The target is a bacterial acylphosphatase: MTATWQIVVHGLVQGVGFRAACVVEARRIGLAGWVRNRRDGTVEAIAHGEAEQLLALCEWMRQGPPGAQVSSCDVDRTWVAELPLKGFEQRASI

The starting binder is a 114-residue nanobody: DVQLQESGGGLVQAGGSLRLSCAASGSILSLFIVGWWRQAPGKEREFVARIEDGEPIYLADSVKGRFTISIDSAENTLALQMNRLKPEDTAVYYCFALSNRFYWGQGTQVTVSS

The predicted pose of the binder on its target:
Amino acid sequence: MTATWQIVVHGLVQGVGFRAACVVEARRIGLAGWVRNRRDGTVEAIAHGEAEQLLALCEWMRQGPPGAQVSSCDVDRTWVAELPLKGFEQRASI
Amino acid sequence: DVQLQESGGGLVQAGGSLRLSCAASGSILSLFIVGWWRQAPGKEREFVARIEDGEPIYLADSVKGRFTISIDSAENTLALQMNRLKPEDTAVYYCFALSNRFYWGQGTQVTVSS
Repeated sequence: MTATWQIVVHGLVQGVGFRAACVVEARRIGLAGWVRNRRDGTVEAIAHGEAEQLLALCEWMRQGPPGAQVSSCDVDRTWVAELPLKGFEQRASI
Repeated sequence: DVQLQESGGGLVQAGGSLRLSCAASGSILSLFIVGWWRQAPGKEREFVARIEDGEPIYLADSVKGRFTISIDSAENTLALQMNRLKPEDTAVYYCFALSNRFYWGQGTQVTVSS
């Protein structure tokens, strides 16, 4: 059963290559979705796939790339995407 | 906010058994997913096992038939029973949980000698 999760990481997560690394990792896992920076200093991913794949992304995002210091990882498992997600990409910051 | 603490790691000979425990600061039965990851030195994290809310137990293929995952509701702990251990099971084992937040413990070392 597939699902779409909103995953938001807090901490020292911007300016460390998080988004680029997240795109590489999410594609390797096989997830669809996107990642972006938010003005509050967080990194937000919307990811669609099987629970095993989504948990793998959470586990990766918990550590992040070298230089990241993740303090917490919020997950909304009830996220509803407006449009079908294809591939995994970086989106514009907001 | 949930805090997770692993225990039960140690050194064991190949073919032996260990039981890992993960204590949670809140009700473990209220968590949507609870489970275990492991990471050997120089290797990527590997999923081991999980219980999803109320029903499915999932085990990695590499541990099926050897490992059992369970919740002890009286003790409020998640357990991983590891039998017929192999040197390739050597890793730091991490408890994790998911609700509206992804939680993780600090890990416990398991070393399996040949």

The site spans a helical face of the target, including Leu55, Glu59 and Arg62, the neighboring strand residues Trp5 and Ser72 to Val75, and Arg77 in a loop. The nanobody meets it mainly through its CDR3 loop and framework. Numbering runs sequentially along each chain, not by an antibody scheme.

Every complex here is a computed model, and every outcome is a prediction rather than a measurement. Each design places mutations in the baseline, meaning the best binder so far.

What does N100G+R101K do, given that binder Asn100 makes a backbone hydrogen bond with target Val75, while binder Arg101 touches target Ser72 and forms a salt bridge with Asp74?

It gives a far poorer predicted binder. The backbone bond and salt bridge survive, but binder Ser99 and Arg45 lose their hydrogen bonds to target Arg77 and Gln63. Binder Arg50 gains a salt bridge to target Glu52, while binder Glu44 nears the like-charged target Glu25. Glycine's flexibility may unsettle CDR3.

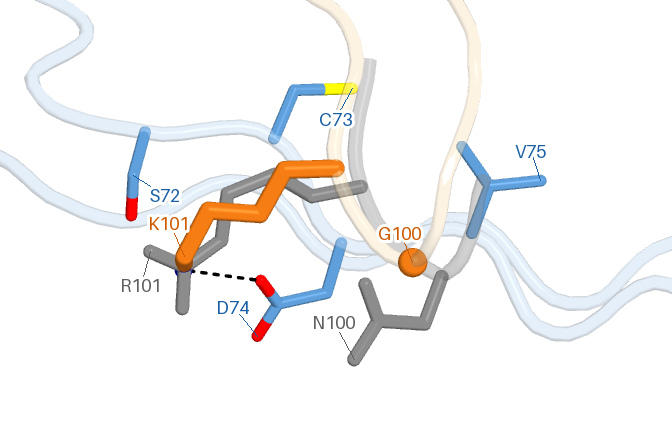
R101K+N100G is shown by target Ser72 to Val75, with old side chains gray, new ones orange and target residues blue. Dashes in these pictures mark polar contacts in a single prediction; the text follows the consensus of the predictions, so the two can differ.

Binder Ser99 has a backbone hydrogen bond to target Arg77, and binder Phe102 nestles among target Cys58, Glu59, Arg62 and Cys73. How does S99G+F102Y fare?

This is a much poorer predicted binder, with no reliable placement on the target. A looser loop is one possible cause, but the two mutations cannot be separated here.

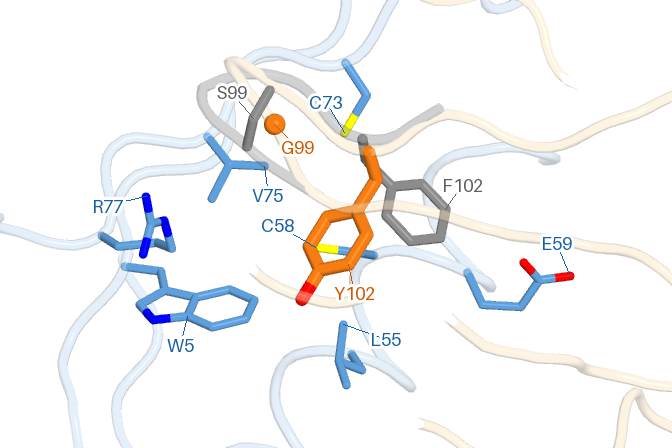
F102Y+S99G is overlaid on the baseline pose near target Cys58, Glu59, Cys73 and Arg77.

What about F32V+S99G, where both original binder residues contact target Arg77?

The result is a poorer predicted binder. Binder Val32 still meets target Arg77, but Gly99 only grazes the target, and binder Phe96 loses target Leu55. The smaller residues may support the loops less well.

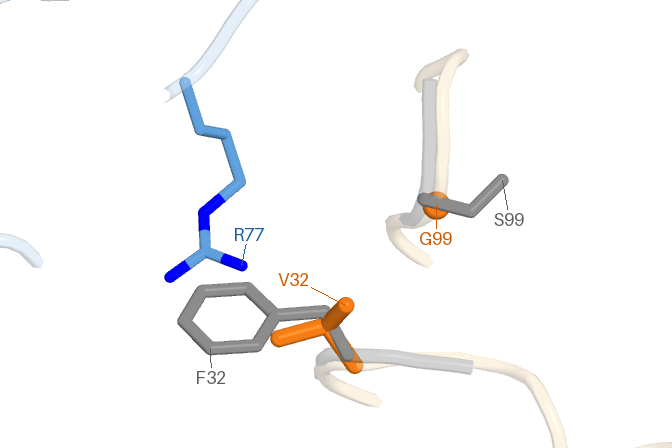
S99G+F32V appears beside target Arg77.

Binder Phe96 rests on target Leu55, and binder Ser99 bonds to target Arg77. What follows from F96M+S99N?

A far poorer predicted binder follows, and its position is uncertain. Flexible methionine may be an inadequate substitute for a rigid ring, though asparagine could also contribute.

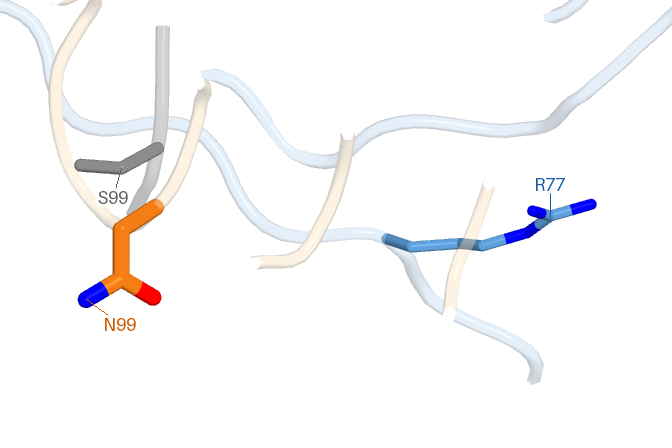
S99N is shown with target Arg77.

How does F32D+N100G+F102Y compare, when the original residues contact target Arg77, Val75 and the patch around Cys58, respectively?

It is a much poorer predicted binder. Aspartate could in principle pair with arginine, but there is no dependable model to show such a pair or explain the loss.

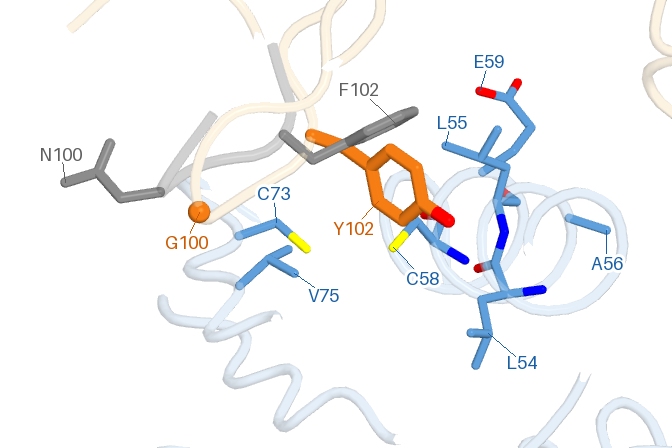
F102Y+N100G is laid onto the baseline pose by target Cys58, Glu59, Cys73 and Val75.

Binder Arg101 pairs with target Asp74, and binder Phe102 lies between the target's helix and strand. What does R101S+F102V bring?

The design is a far poorer predicted binder and finds no settled position. Removing a positive charge and a large ring together probably leaves CDR3 too little to hold with.

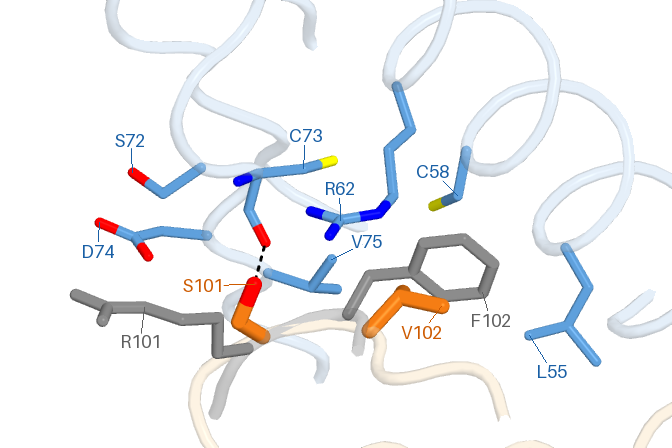
F102V+R101S appears with target Cys58, Arg62 and Ser72 to Val75.

What happens with I33Y+R50L+R101F, which replaces two binder residues touching target Leu55 and the arginine paired with target Asp74?

It makes a far poorer predicted binder, despite broader contact. Binder Tyr33 reaches target Trp5, Ala51, Leu55 and Arg77, and binder Leu50 stays on target Leu55. Binder Phe47 and Leu98 add contacts with target Glu52 and Leu55, respectively. However, binder Phe101 now lies against target Asp74 without balancing its charge, which may outweigh the added packing.

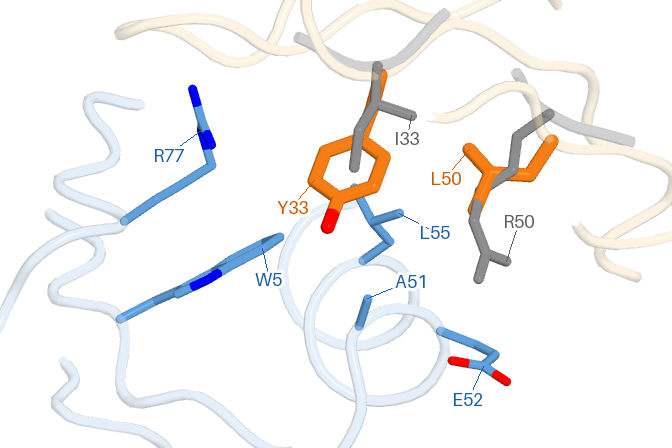
I33Y+R50L is shown among target Trp5, Ala51, Glu52, Leu55 and Arg77.

Binder Phe32 and Ser99 contact target Arg77, while binder Arg101 pairs with target Asp74. Where does F32I+S99E+R101L land?

It lands far below the baseline as a predicted binder, with no trustworthy arrangement. Leucine cannot form the salt bridge, which is one plausible cost.

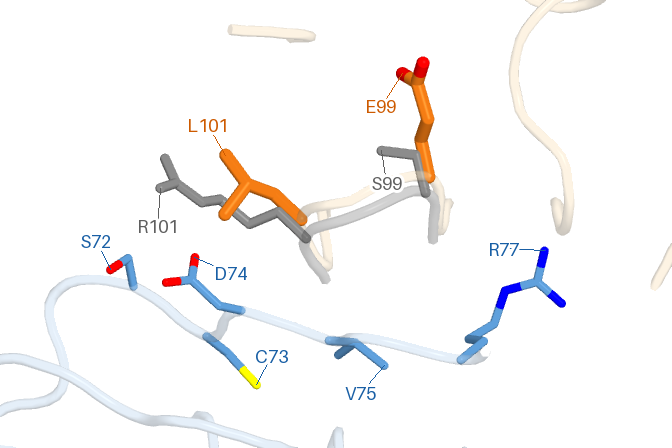
R101L+S99E appears beside target Ser72 to Val75 and Arg77.

Does F32Y+F96V+R101Q help or hurt, given that the old side chains meet target Arg77, Leu55 and Asp74, respectively?

It hurts, giving a much poorer predicted binder whose contacts cannot be read reliably. Reduced hydrophobic bulk at binder position 96 and lost charge at 101 may both matter.

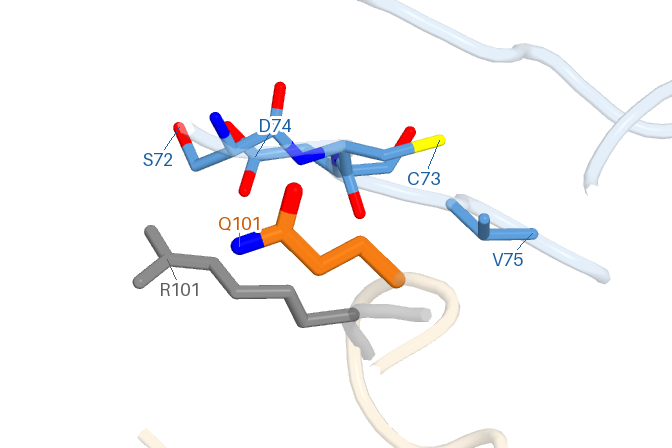
R101Q is superimposed on the baseline pose near target Ser72 to Val75.

What comes of S99Y+R101I+F102H, at the binder residues that engage target Arg77, Asp74 and the Cys58 patch?

A far poorer predicted binder emerges, without a clear docking position. Isoleucine offers the aspartate no countercharge, and the smaller, more polar histidine ring may fill the patch less well.

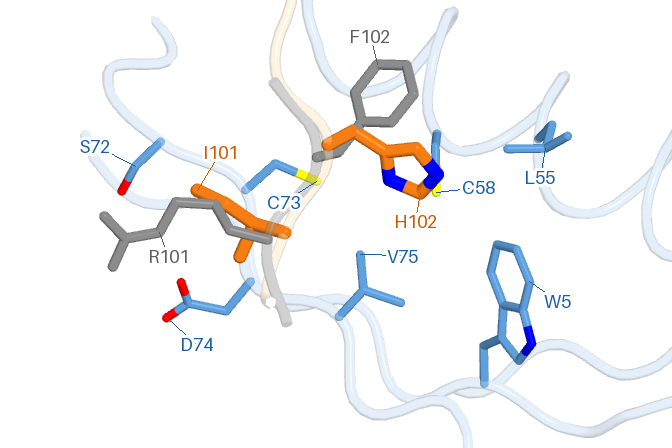
F102H+R101I is placed on the baseline pose by target Cys58, Cys73 and Asp74.

Binder Phe96 touches target Leu55, while binder Phe32 and Ser99 meet target Arg77. How does F32L+F96H+S99D turn out?

This too is a much poorer predicted binder, and its placement is unresolved. Polar histidine may suit a leucine neighbor badly, although any of the mutations could be responsible.

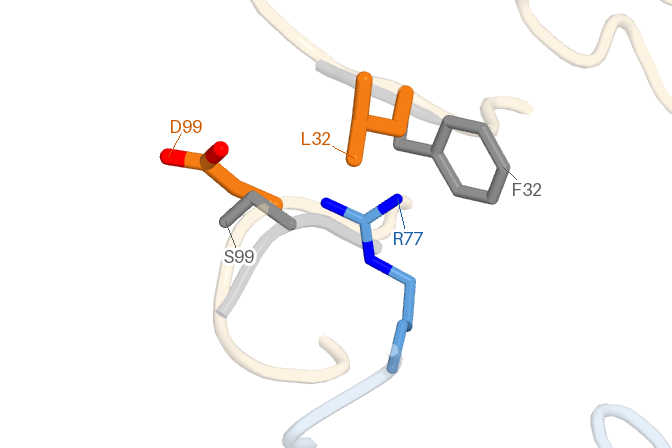
S99D+F32L is overlaid on the baseline pose beside target Arg77.

Binder Ile33 leans on target Leu55, and binder Arg101 contacts target Ser72 and Asp74. What is the effect of I33F+R101K?

The design is a better predicted binder and becomes the baseline, carrying both mutations forward. Binder Phe33 reaches target Trp5 and Ala51 as well as Leu55. Binder Lys101 keeps the salt bridge, although binder Ser99 loses its bond to target Arg77. Wider hydrophobic contact with the charge pair intact may explain the gain, but neither mutation is tested alone.

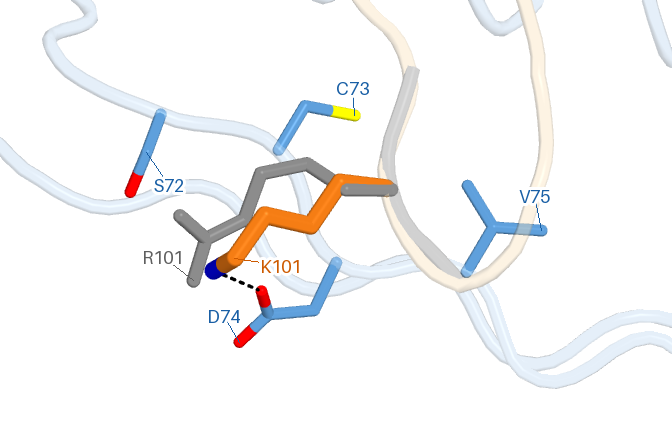
R101K is shown with target Ser72 to Val75.

How does this baseline respond to N100G+F102Y, where the old residues make backbone hydrogen bonds with target Val75 and Cys73?

The variant is a far poorer predicted binder, lacking a credible bound position. Both replacements can form backbone bonds, but glycine may make the required loop shape more costly to hold.

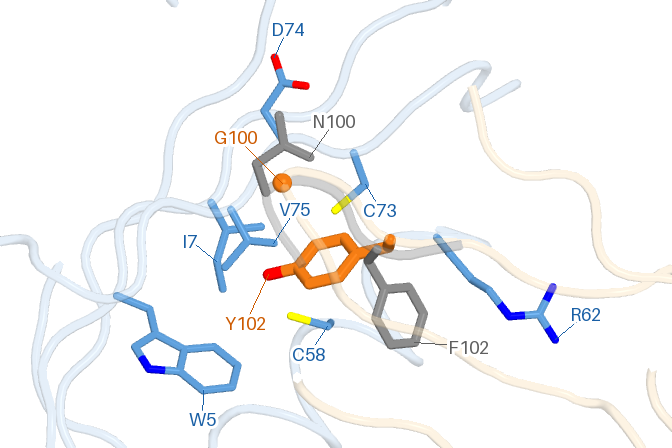
F102Y+N100G is laid onto the baseline pose near target Cys58, Arg62, Cys73 and Val75.

Binder Phe32 lies against target Arg77, and binder Ser99 now only brushes target Val75 and Arg77. What does F32Y+S99K do?

It yields a much poorer predicted binder with an uncertain orientation. Repulsion between the new lysine and target Arg77 is conceivable, but no contacts confirm it.

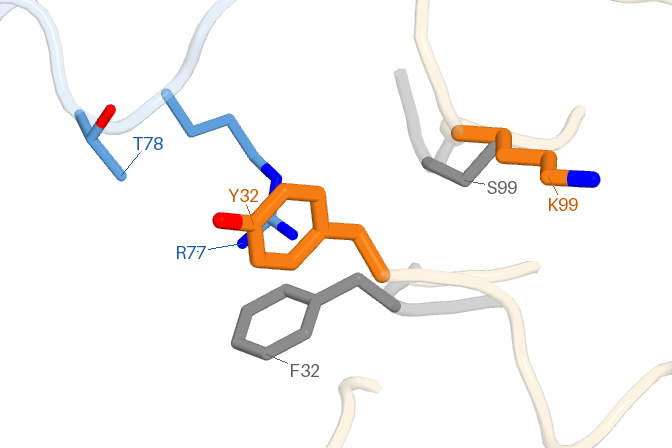
F32Y+S99K is superimposed on the baseline pose by target Arg77 and Thr78.

What about L98S+F102E, when binder Leu98 covers target Trp5, Val75 and Arg77, and binder Phe102 sits beside target Cys58 and Glu59?

The predicted binder is far poorer and cannot be placed with confidence. Both hydrophobic side chains give way to polar ones, and the new glutamate may also repel target Glu59.

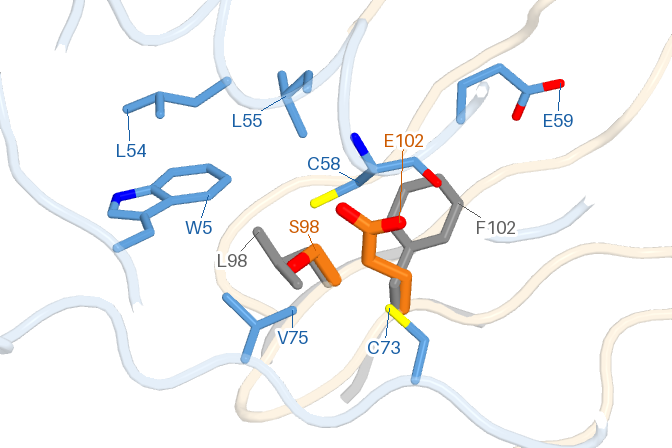
F102E+L98S is overlaid on the baseline pose near target Trp5, Cys58, Glu59 and Val75.

Binder Ser30 has no lasting target contact, binder Phe33 touches target Trp5, Ala51 and Leu55, and binder Phe102 occupies the target's Cys58 patch. How does S30K+F33I+F102Y fare?

A better predicted binder results, and all three mutations enter the baseline. Binder Tyr102 keeps the ring contacts and backbone bond while adding a hydrogen bond to target Glu59. Binder Lys30 makes no steady contact, and the restored Ile33 touches only target Leu55. Binder Arg45 loses target Gln63, and binder Trp104 loses target Cys73. The tyrosine hydroxyl is a plausible source of the gain, but it is not isolated. Earlier designs containing F102Y all put glycine at binder position 99 or 100, which may explain their different outcome.

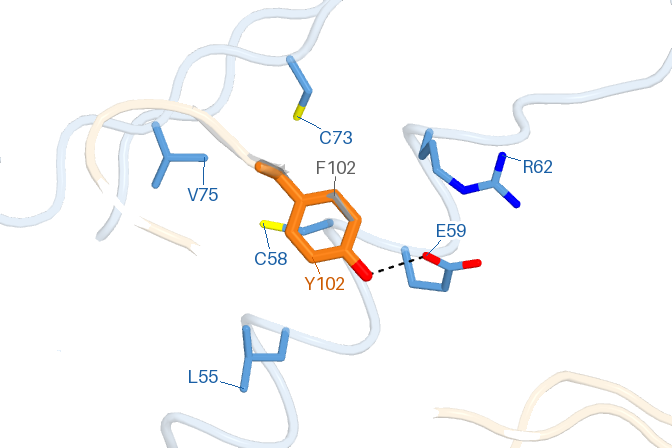
F102Y appears among target Cys58, Glu59, Arg62 and Cys73.

Binder Glu55, in CDR2, makes no consistent target contact, while binder Leu98 meets target Trp5, Val75 and Arg77. What follows from E55S+L98V?

This is a better predicted binder, so both mutations join the baseline. Binder Val98 retains target Trp5 and Val75 but gives up Arg77. Binder Ile33 now reaches target Trp5, and binder Lys101 touches target Cys73. Compact, strand-favoring valine may let its neighbors settle closer, though removing the binder's glutamate could also help.

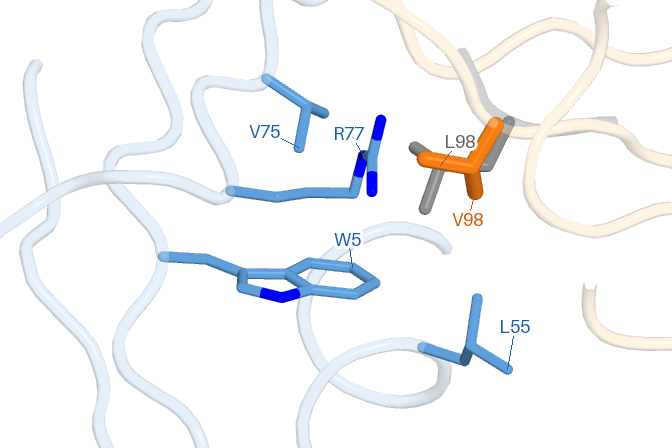
L98V is shown with target Trp5, Leu55, Val75 and Arg77.

What does N100G+Y102N do, given that binder Asn100 bonds with target Val75, and binder Tyr102 with target Glu59 and Cys73?

It produces a much poorer predicted binder with no well-defined complex. Asparagine is polar but lacks tyrosine's reach and flat surface, and glycine may compound that loss.

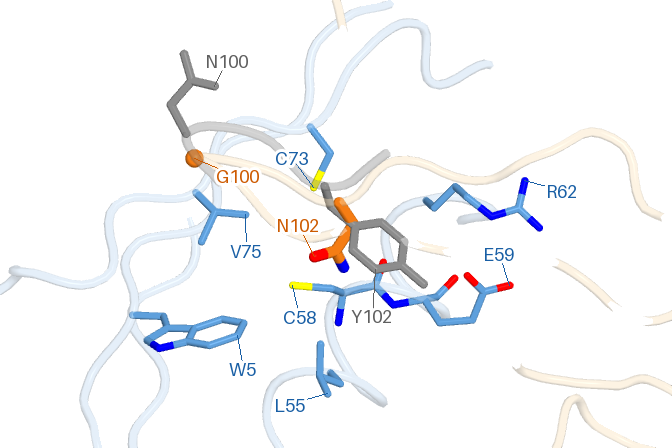
Y102N+N100G is placed on the baseline pose by target Glu59, Arg62, Cys73 and Val75.

Binder Phe96 rests on target Leu55, and binder Tyr102 lies against target Cys58, Glu59, Arg62 and Cys73. How does F96G+Y102D compare?

As a predicted binder it is far poorer, and its position is unreliable. Removing both rings probably hollows out the interface while bringing a negative charge near target Glu59.

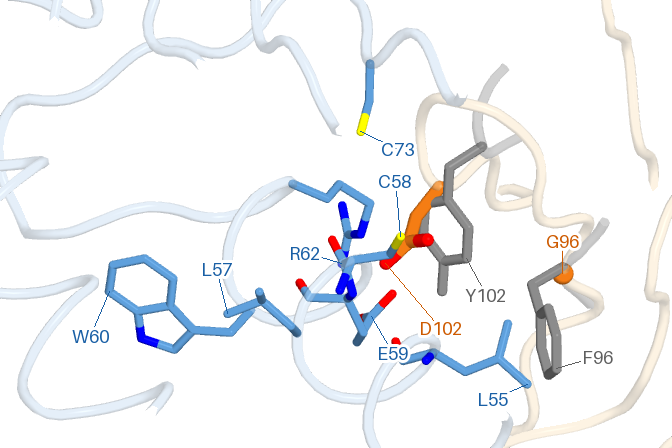
Y102D+F96G is overlaid on the baseline pose near target Leu55, Cys58, Glu59 and Arg62.

The best design overall carries S30K+E55S+L98V+R101K+F102Y and is a far better predicted binder than the start: DVQLQESGGGLVQAGGSLRLSCAASGSILKLFIVGWWRQAPGKEREFVARIEDGSPIYLADSVKGRFTISIDSAENTLALQMNRLKPEDTAVYYCFAVSNKYYWGQGTQVTVSS

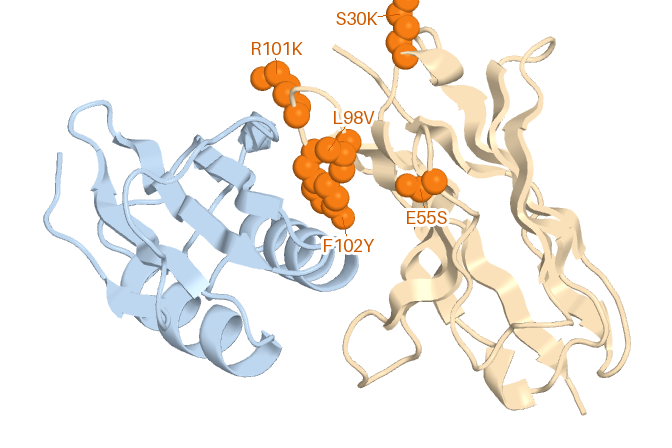
The whole final complex shows the target in pale blue and the binder in pale orange, with side chains that differ from the start as orange spheres.

Against this target, the predictions favor a CDR3 whose backbone at positions 100 and 102 pairs with target Val75 and Cys73. They favor a positive side chain at binder position 101, opposite target Asp74, and a large aromatic ring at binder position 102, where tyrosine can also bond to target Glu59. The target's hydrophobic Trp5, Leu55 and Val75 suit binder Ile or Phe at 33, Phe at 96, and Val or Leu at 98. Binder Phe32 covers target Arg77, while the framework's Trp37 and Trp104 add packing and its Glu44 and Arg45 pair with target Arg28 and Glu59.

The predictions disfavor designs that put glycine in this stretch of CDR3, replace binder Phe32, Phe96 or Ser99, remove the charge at 101, or put a small or acidic residue at 102. Because every design combines mutations, these preferences are inferred from patterns rather than from isolated effects.